Nanobody variants against a Streptomyces chagasin-domain protein

The target was a proteinase inhibitor I42 chagasin domain-containing protein from Streptomyces.

Target sequence: MGGSVGEVRVSARDSLVRVRAGDDVVVELPENPSTGYRWEITGIEGLDVTGDDHTPAPPGPAGAELVGAGGTRVLRLRAEKAGEGRLELAYRRPWEAEGENEGEYALRVTVV

Starting nanobody (numbered sequentially, not by an antibody scheme): QVQLQESGGGLVQAGGSLRLSCAASGNIFSLYTMGWYRQAPGKERELVASISITGRRNYADSVKGRFTISRDNAKNTVYLQMNSLKPEDTAVYYCAAAEAGAIFLKHLRESDFDYWGQGTQVTVSS

Folding the sequences together gives this model.
Amino acid sequence: MGGSVGEVRVSARDSLVRVRAGDDVVVELPENPSTGYRWEITGIEGLDVTGDDHTPAPPGPAGAELVGAGGTRVLRLRAEKAGEGRLELAYRRPWEAEGENEGEYALRVTVV
Amino acid sequence: QVQLQESGGGLVQAGGSLRLSCAASGNIFSLYTMGWYRQAPGKERELVASISITGRRNYADSVKGRFTISRDNAKNTVYLQMNSLKPEDTAVYYCAAAEAGAIFLKHLRESDFDYWGQGTQVTVSS
């Protein structure tokens, strides 16, 4: 696999991205796991998950501890074949019924 | 850029029904949370119904059980079926779209909607 092939980073503002076959798509979204809410994959097509990490928020100002400070969810996806890919996420507590999402994310990926 | 055009408004007797349509043009419609707002004379504009990118529907308490929002992504259209209409439903109805990859559904505000239609008048006579 081409480990030095292109990498495209997207965030909460991005709903559409164009990449080359074999590129990685790195999705970065705000996430505060201390609340119990996590981004969960609810739909995926044409993309393979190759990494799934969480980067904690930096420490607060000098002398103050920030209990419950948020962080960043980092999902790495591989776009193997030319065509259209999609990723859909729900921001919810995994133990709660699916009817109550706090947030949603949708990305369309054009793979050339 | 999304352009929104409402249709289906008009005059109807109390107890009657109307179906509003909102045709969207431009970008990929399936990536937008869609909403219907209304503004009666002398009142603030209020959210009537919304439908998320995954099809989750929300309604104002005043219309629950009478109104149904739906979307057809293949036709880039959102609908509001209004049944059992009352004179207090008289208002200008606006279609609105929220553009962003991520939407936080419990905190939808009027300012979250980026694109707005021109409005269509609904008048319910007693």

All structures and outcomes here came from computational prediction, and no binding was measured.

Variant 1. With Leu105→Asp in CDR3, the nanobody was predicted to bind more weakly than the starting design. Leu105 had rested against target Glu104 and hydrogen-bonded, backbone to backbone, with target Glu102. The variant could not be placed reliably, plausibly because a carboxylate beside these glutamates brought repulsion. The replacement was dropped.

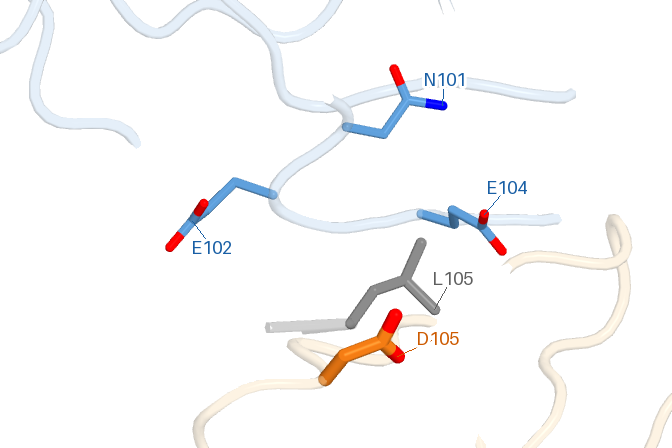
Leu105→Asp near target Glu102 and Glu104, with the old side chain gray, the new one orange and target residues blue. Only one of the repeated predictions is pictured each time, with dashes for its possible hydrogen bonds; the discussion ignores those that don't recur across predictions.

Variant 2. Arg56→Tyr in CDR2 and Gly101→Arg in CDR3 together gave weaker predicted binding. Arg56 had formed a salt bridge with target Glu100, which neutral tyrosine cannot do. Gly101 had hydrogen-bonded with the backbone of target Ala12 and Ala106, where a long side chain might not fit. The modelled complex was uncertain, neither replacement could be singled out, and both were discarded.

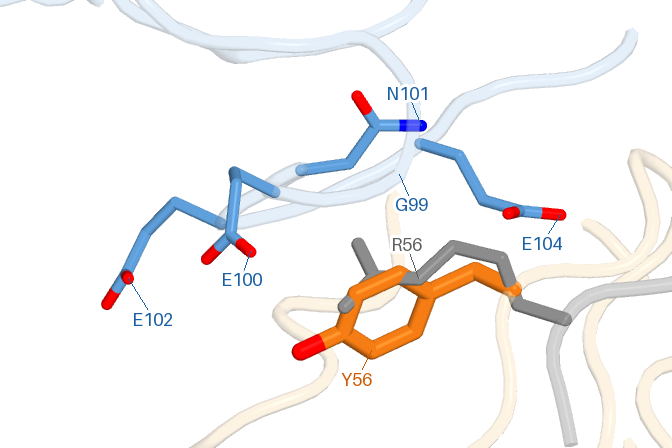
Arg56→Tyr with target Gly99, Glu100 and Asn101.

Variant 3. The CDR3 replacement Ile103→Asp was predicted to weaken binding. Ile103 had paired through its backbone with target Glu104, and no dependable arrangement emerged with aspartate. A negative charge may have suited this acidic strand poorly, and aspartate also favors extended backbone less than isoleucine does. Ile103 stayed.

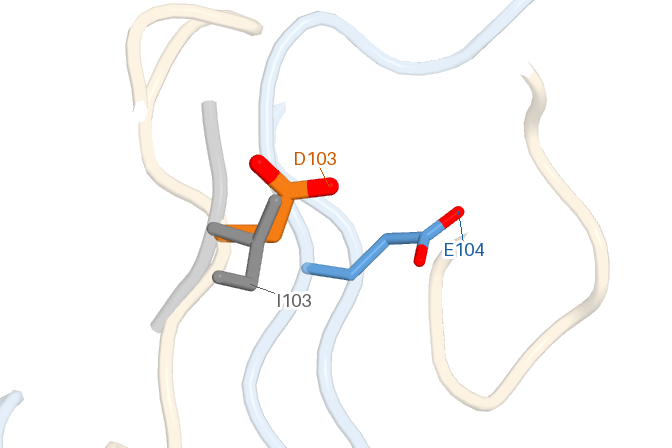
Ile103→Asp beside target Glu104.

Variant 4. Combining Leu31→Ile in CDR1 with Ala100→Ser, Leu105→Phe and Leu108→Gly in CDR3 gave a design predicted to bind more weakly. Leu31 had lain against target Ala106 and Arg108, and Leu105 against target Glu104. Ala100 had only grazed target Ala12, while Leu108 had no consistent contact. Reshaping the two contacting leucines might have spoiled the fit, but the complex was too uncertain to tell. None was kept.

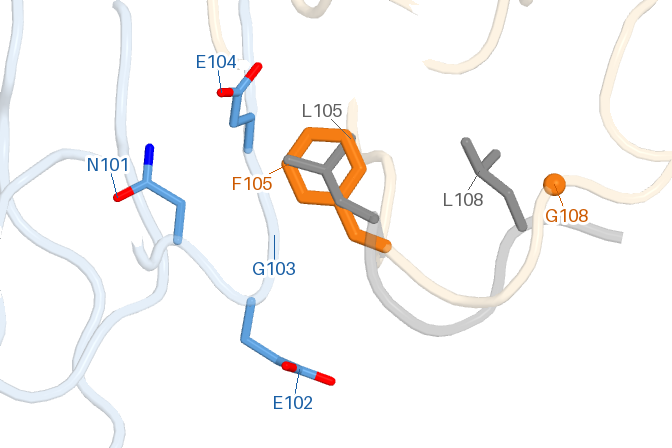
Leu105→Phe and Leu108→Gly with target residues Asn101 to Glu104.

Variant 5. Phe104→Leu, in CDR3, was predicted to bind more weakly. The phenylalanine ring had leaned on target Trp39, and with leucine no clear binding position was found. Since leucine is also hydrophobic, the result suggested a need for the broad, flat face of an aromatic ring. The starting design remained the best design so far.

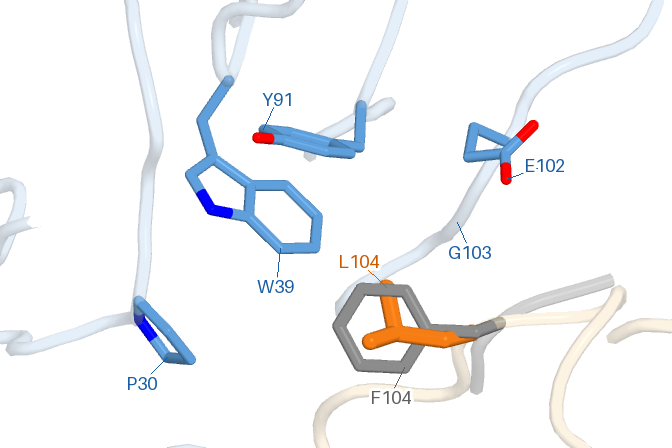
Phe104→Leu near target Trp39 and Tyr91.

Variant 6. The pair Ile28→Leu in CDR1 and Phe104→Tyr in CDR3 was predicted to bind more tightly. Tyrosine preserved the aromatic contact with target Trp39, while binder residue 28 shifted from target Leu16 to Arg108. Binder Glu99 gained a hydrogen bond to target Ser15, and binder Leu31 lost its contact with target Ala106. The gain could not be assigned to either replacement, and both were carried forward.

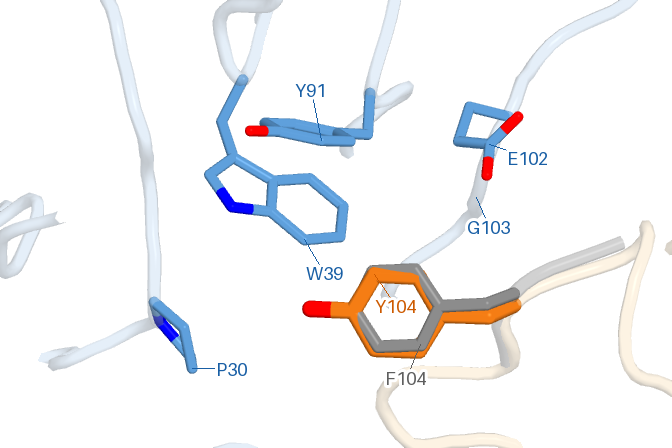
Phe104→Tyr near target Trp39 and Gly103.

Variant 7. Ile53→Ser and Arg56→Gly in CDR2, with Ala100→Lys and Ile103→Val in CDR3, were predicted to bind much more tightly than the best design so far. Val103 kept the backbone pairing with target Glu104, as suits a branched, strand-favoring residue. The other three lost hydrogen bonds, from binder position 53 to target Glu104, from 56 to Gly99 and from 100 to Ser15, and now only brushed the target.

Elsewhere, binder Ser30 gained a hydrogen bond to target Arg108, and binder Thr54 and Tyr104 settled against target Glu88 and Gly103, respectively. Binder Leu28, Glu99 and Leu105 lost interactions with target Arg108, Ser15 and Glu102, in that order. Smaller CDR2 side chains may have let the binder seat differently, though this exchange of contacts did not clearly explain so large a gain. All four were retained.

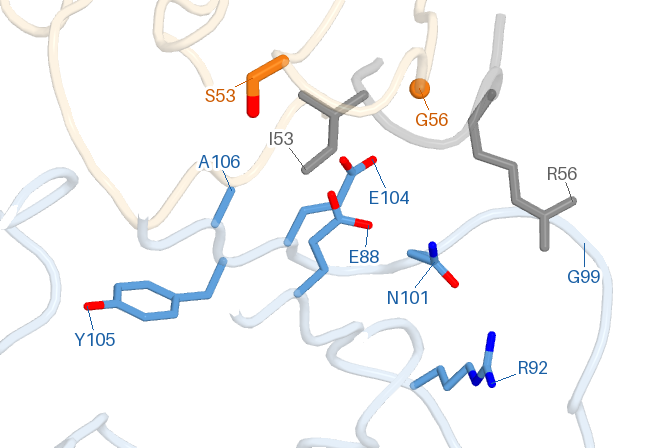
Arg56→Gly and Ile53→Ser with target Glu88, Gly99, Glu104 and Ala106.

Variant 8. Predicted binding became much weaker with Leu28→Lys and Ser30→Ile in CDR1, Thr54→Arg in CDR2 and Gly101→Pro in CDR3. No reliable complex was obtained. Isoleucine lacks the hydroxyl with which Ser30 could bond to target Arg108, and Lys28 may have put a like charge near that arginine. Thr54 had bonded to target Glu104. Proline has no backbone NH and could have disrupted the bonding of Gly101 to target Ala12 and Ala106. These possibilities were inseparable, and the set was dropped.

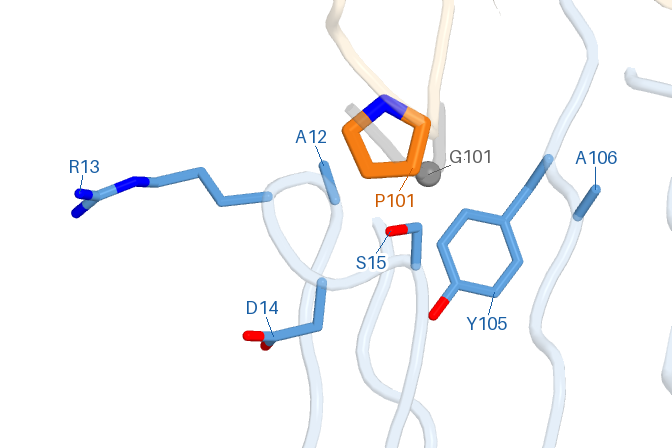
Gly101→Pro near target Ala12 and Ala106.

Variant 9. A design with Leu28→Trp, Ser53→Val, Thr54→Arg and Tyr104→Trp was predicted to bind more weakly. Its larger side chains did find partners: Trp28 met target Leu16 and Arg108, Val53 met target Ala106, and Trp104 added target Pro30 to Trp39 and Gly103. Arg54 traded target Glu88 for Thr42 and bonded to target Glu104 through its own backbone. Binder Leu105 also regained contact with the target strand. However, binder Ser30 lost its hydrogen bond to target Arg108, and binder Lys106 its salt bridge with target Glu100. Those polar losses may have outweighed the added packing. Nothing was carried forward.

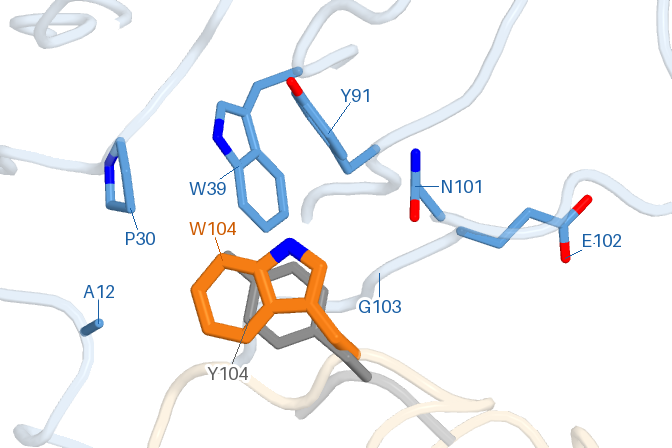
Tyr104→Trp with target Pro30, Trp39 and Gly103.

Variant 10. Thr54→Ser plus Gly101→Asn was predicted to bind much more weakly. Serine kept a hydroxyl that might reach target Glu104 but lacked the methyl that probably helped threonine fit against target Glu88. Asparagine added bulk where Gly101 had approached the backbone of target Ala12 and Ala106. Either could explain why the binder's placement became uncertain, and both were discarded.

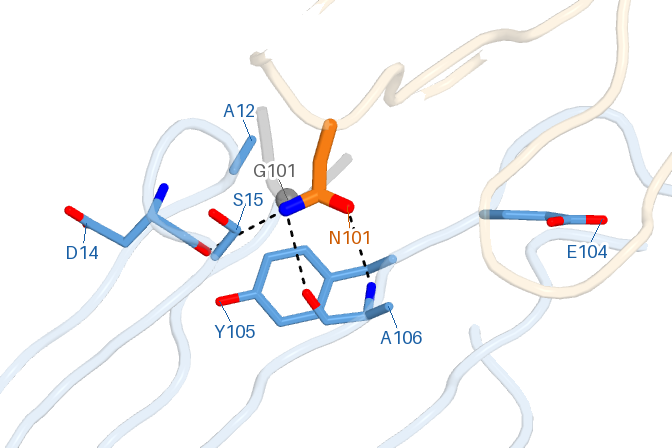
Gly101→Asn near target Ala12, Ser15 and Ala106.

Variant 11. Ala98→Gly, at the base of CDR3, was predicted to bind more tightly. Neither residue made lasting contact with the target, so the contacts did not explain the gain. Extra backbone freedom may have helped the loop adopt its bound shape. This became the best design so far.

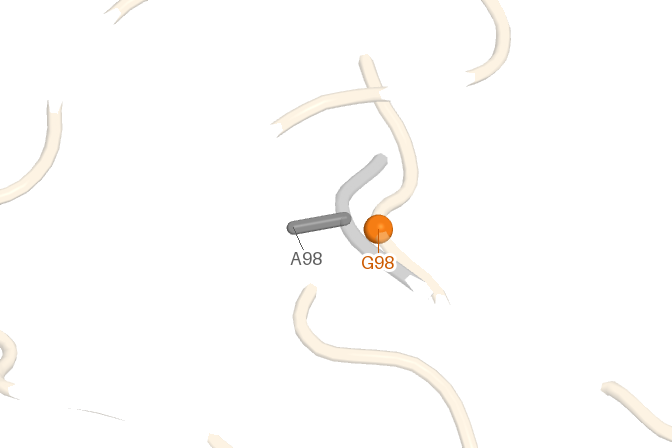
Ala98→Gly, with no target residue close enough to be drawn.

Variant 12. Asn27→Trp and Leu31→Thr in CDR1, together with Lys100→Gln and Gly101→Asn in CDR3, gave much weaker predicted binding. Asn27 had no regular partner, but Leu31 had covered target Leu16 and Arg108, and Lys100 had lain along target Arg13. The variant had no well-defined position on the target. A smaller, more polar residue 31 or crowding at binder position 101 could have been responsible. The set was not kept.

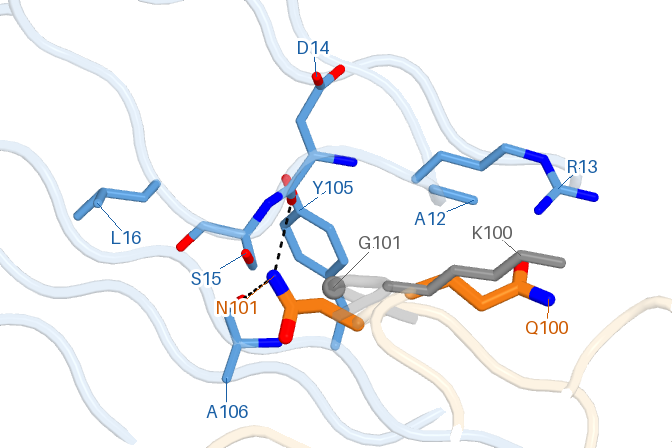
Gly101→Asn and Lys100→Gln with target Ala12, Arg13 and Ala106.

Variant 13. The CDR3 replacements Glu99→Asp, Ala102→Pro, Tyr104→Phe and Leu105→Asn were predicted to bind much more weakly, and the modelled complex was unreliable. Glu99 had bonded through its backbone to target Ser15, Tyr104 had contacted target Trp39 and Gly103, and Leu105 had skimmed target Glu104. Ala102 had nestled against target Ala12 and paired with its backbone. Proline could have broken that pairing, although its effect was not isolated. All four were dropped.

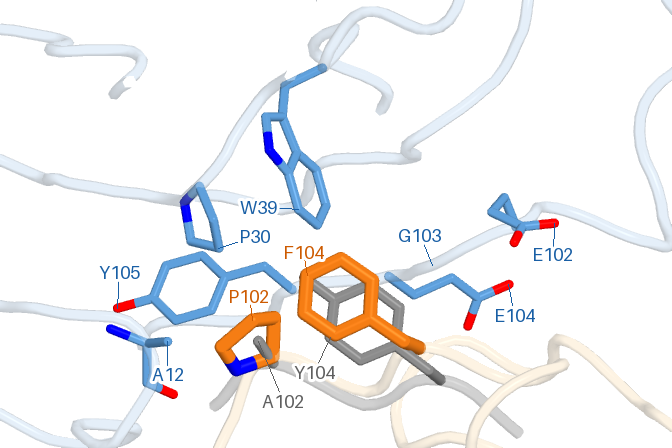
Tyr104→Phe and Ala102→Pro with target Ala12, Trp39 and Gly103.

Variant 14. Lys100→Ala left predicted binding about the same. Alanine touched target Arg13 as lysine had, suggesting that neither the charge nor the length of this side chain mattered much. Lys100 stayed in the best design so far.

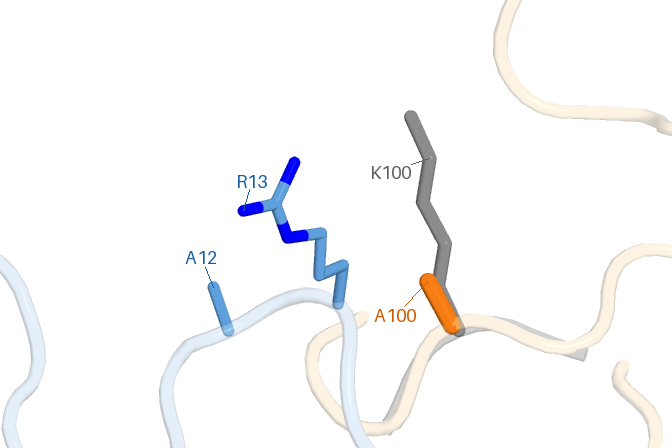
Lys100→Ala beside target Ala12 and Arg13.

Variant 15. With Ser52→Glu in CDR2, the design was predicted to bind much more weakly. Ser52 had hydrogen-bonded to target Glu104, whereas no trustworthy complex was found with glutamate. A small hydrogen-bond donor had given way to a longer acid, which probably crowded and repelled the target carboxylate. Ser52 was retained.

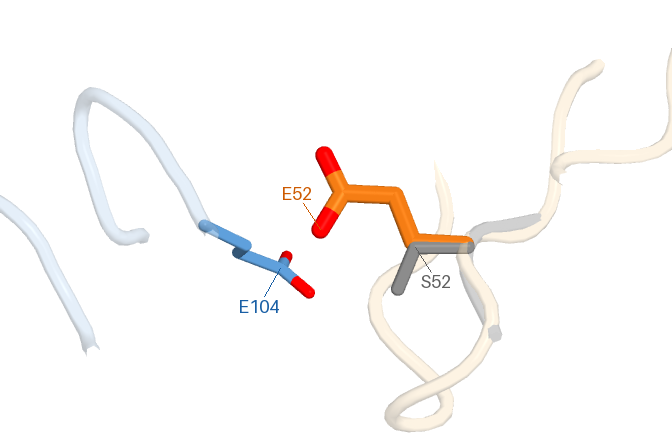
Ser52→Glu beside target Glu104, with the variant overlaid on the earlier design's pose.

Variant 16. Arg57→Thr in CDR2 made essentially no difference to predicted binding. Neither side chain engaged the target consistently, which fitted a position outside the interface. The replacement was not carried forward.

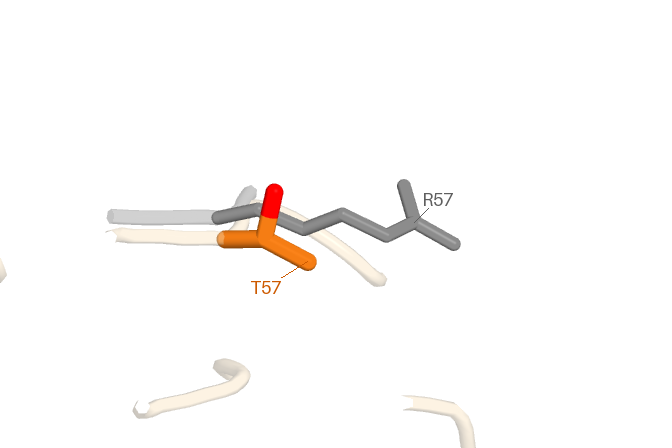
Arg57→Thr, with no target residue near enough to be shown.

Variant 17. Ser30→Tyr, Gly101→Lys, Tyr104→Leu and Lys106→Tyr were together predicted to bind much more weakly. They put bulky side chains where Ser30 had bonded to target Arg108 and Gly101 to target Ala12 and Ala106. They also removed the ring beside target Trp39 and the charge that had bridged to target Glu100. The binder could not be positioned with confidence. Leucine at binder position 104 had already fared poorly alone, but any of the four could have contributed, and none was kept.

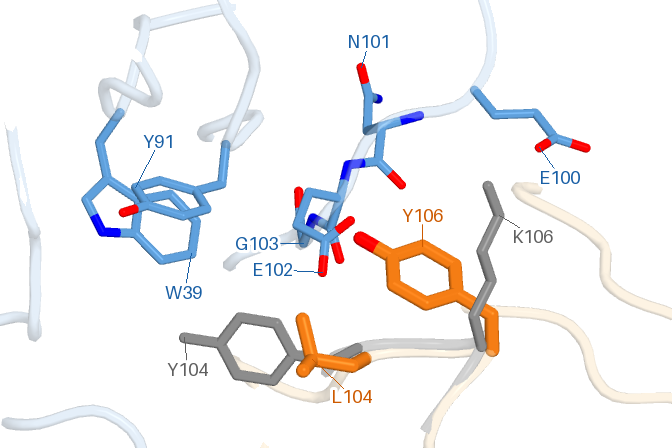
Lys106→Tyr and Tyr104→Leu near target Glu100 and Trp39, with the variant overlaid on the earlier design's pose.

The best design overall was variant 11, which carried Ile28→Leu, Ile53→Ser, Arg56→Gly, Ala98→Gly, Ala100→Lys, Ile103→Val and Phe104→Tyr. It was predicted to bind much more tightly than the starting design, with a confidently modelled interface.

Final sequence: QVQLQESGGGLVQAGGSLRLSCAASGNLFSLYTMGWYRQAPGKERELVASISSTGGRNYADSVKGRFTISRDNAKNTVYLQMNSLKPEDTAVYYCAAGEKGAVYLKHLRESDFDYWGQGTQVTVSS

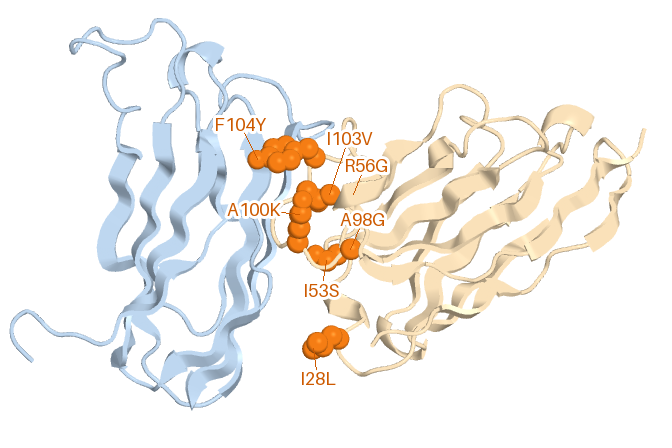
The whole final complex, with the target pale blue, the binder pale orange and side chains that differ from the start as orange spheres.

The predictions favored a CDR3 that paired its backbone with the target: binder Gly101 with target Ala12 and Ala106, binder Ala102 with target Ala12, and binder Val103 with target Glu104. This stretch appeared to want small residues followed by a branched hydrophobic one, then an aromatic ring at binder position 104 against target Trp39. Glycine was favored at binder position 98, while position 100 accepted lysine or alanine.

Around this core, the favored design met the target's glutamates with hydrogen-bond donors and positive charge: binder Ser52 and Thr54 at target Glu104, binder His107 at target Glu102, and binder Lys106 at target Glu100. In CDR1, Leu28 and Leu31 covered target Leu16, and the small, polar Ser30 bonded to target Arg108.

The clearest things to avoid, each tested alone, were acids at binder positions 52, 103 and 105, and leucine in place of the ring at 104. Every variant that replaced binder Gly101 was also predicted to bind more weakly, though always with other replacements present. The predictions likewise did not favor adding bulk around the interface at the cost of its polar contacts.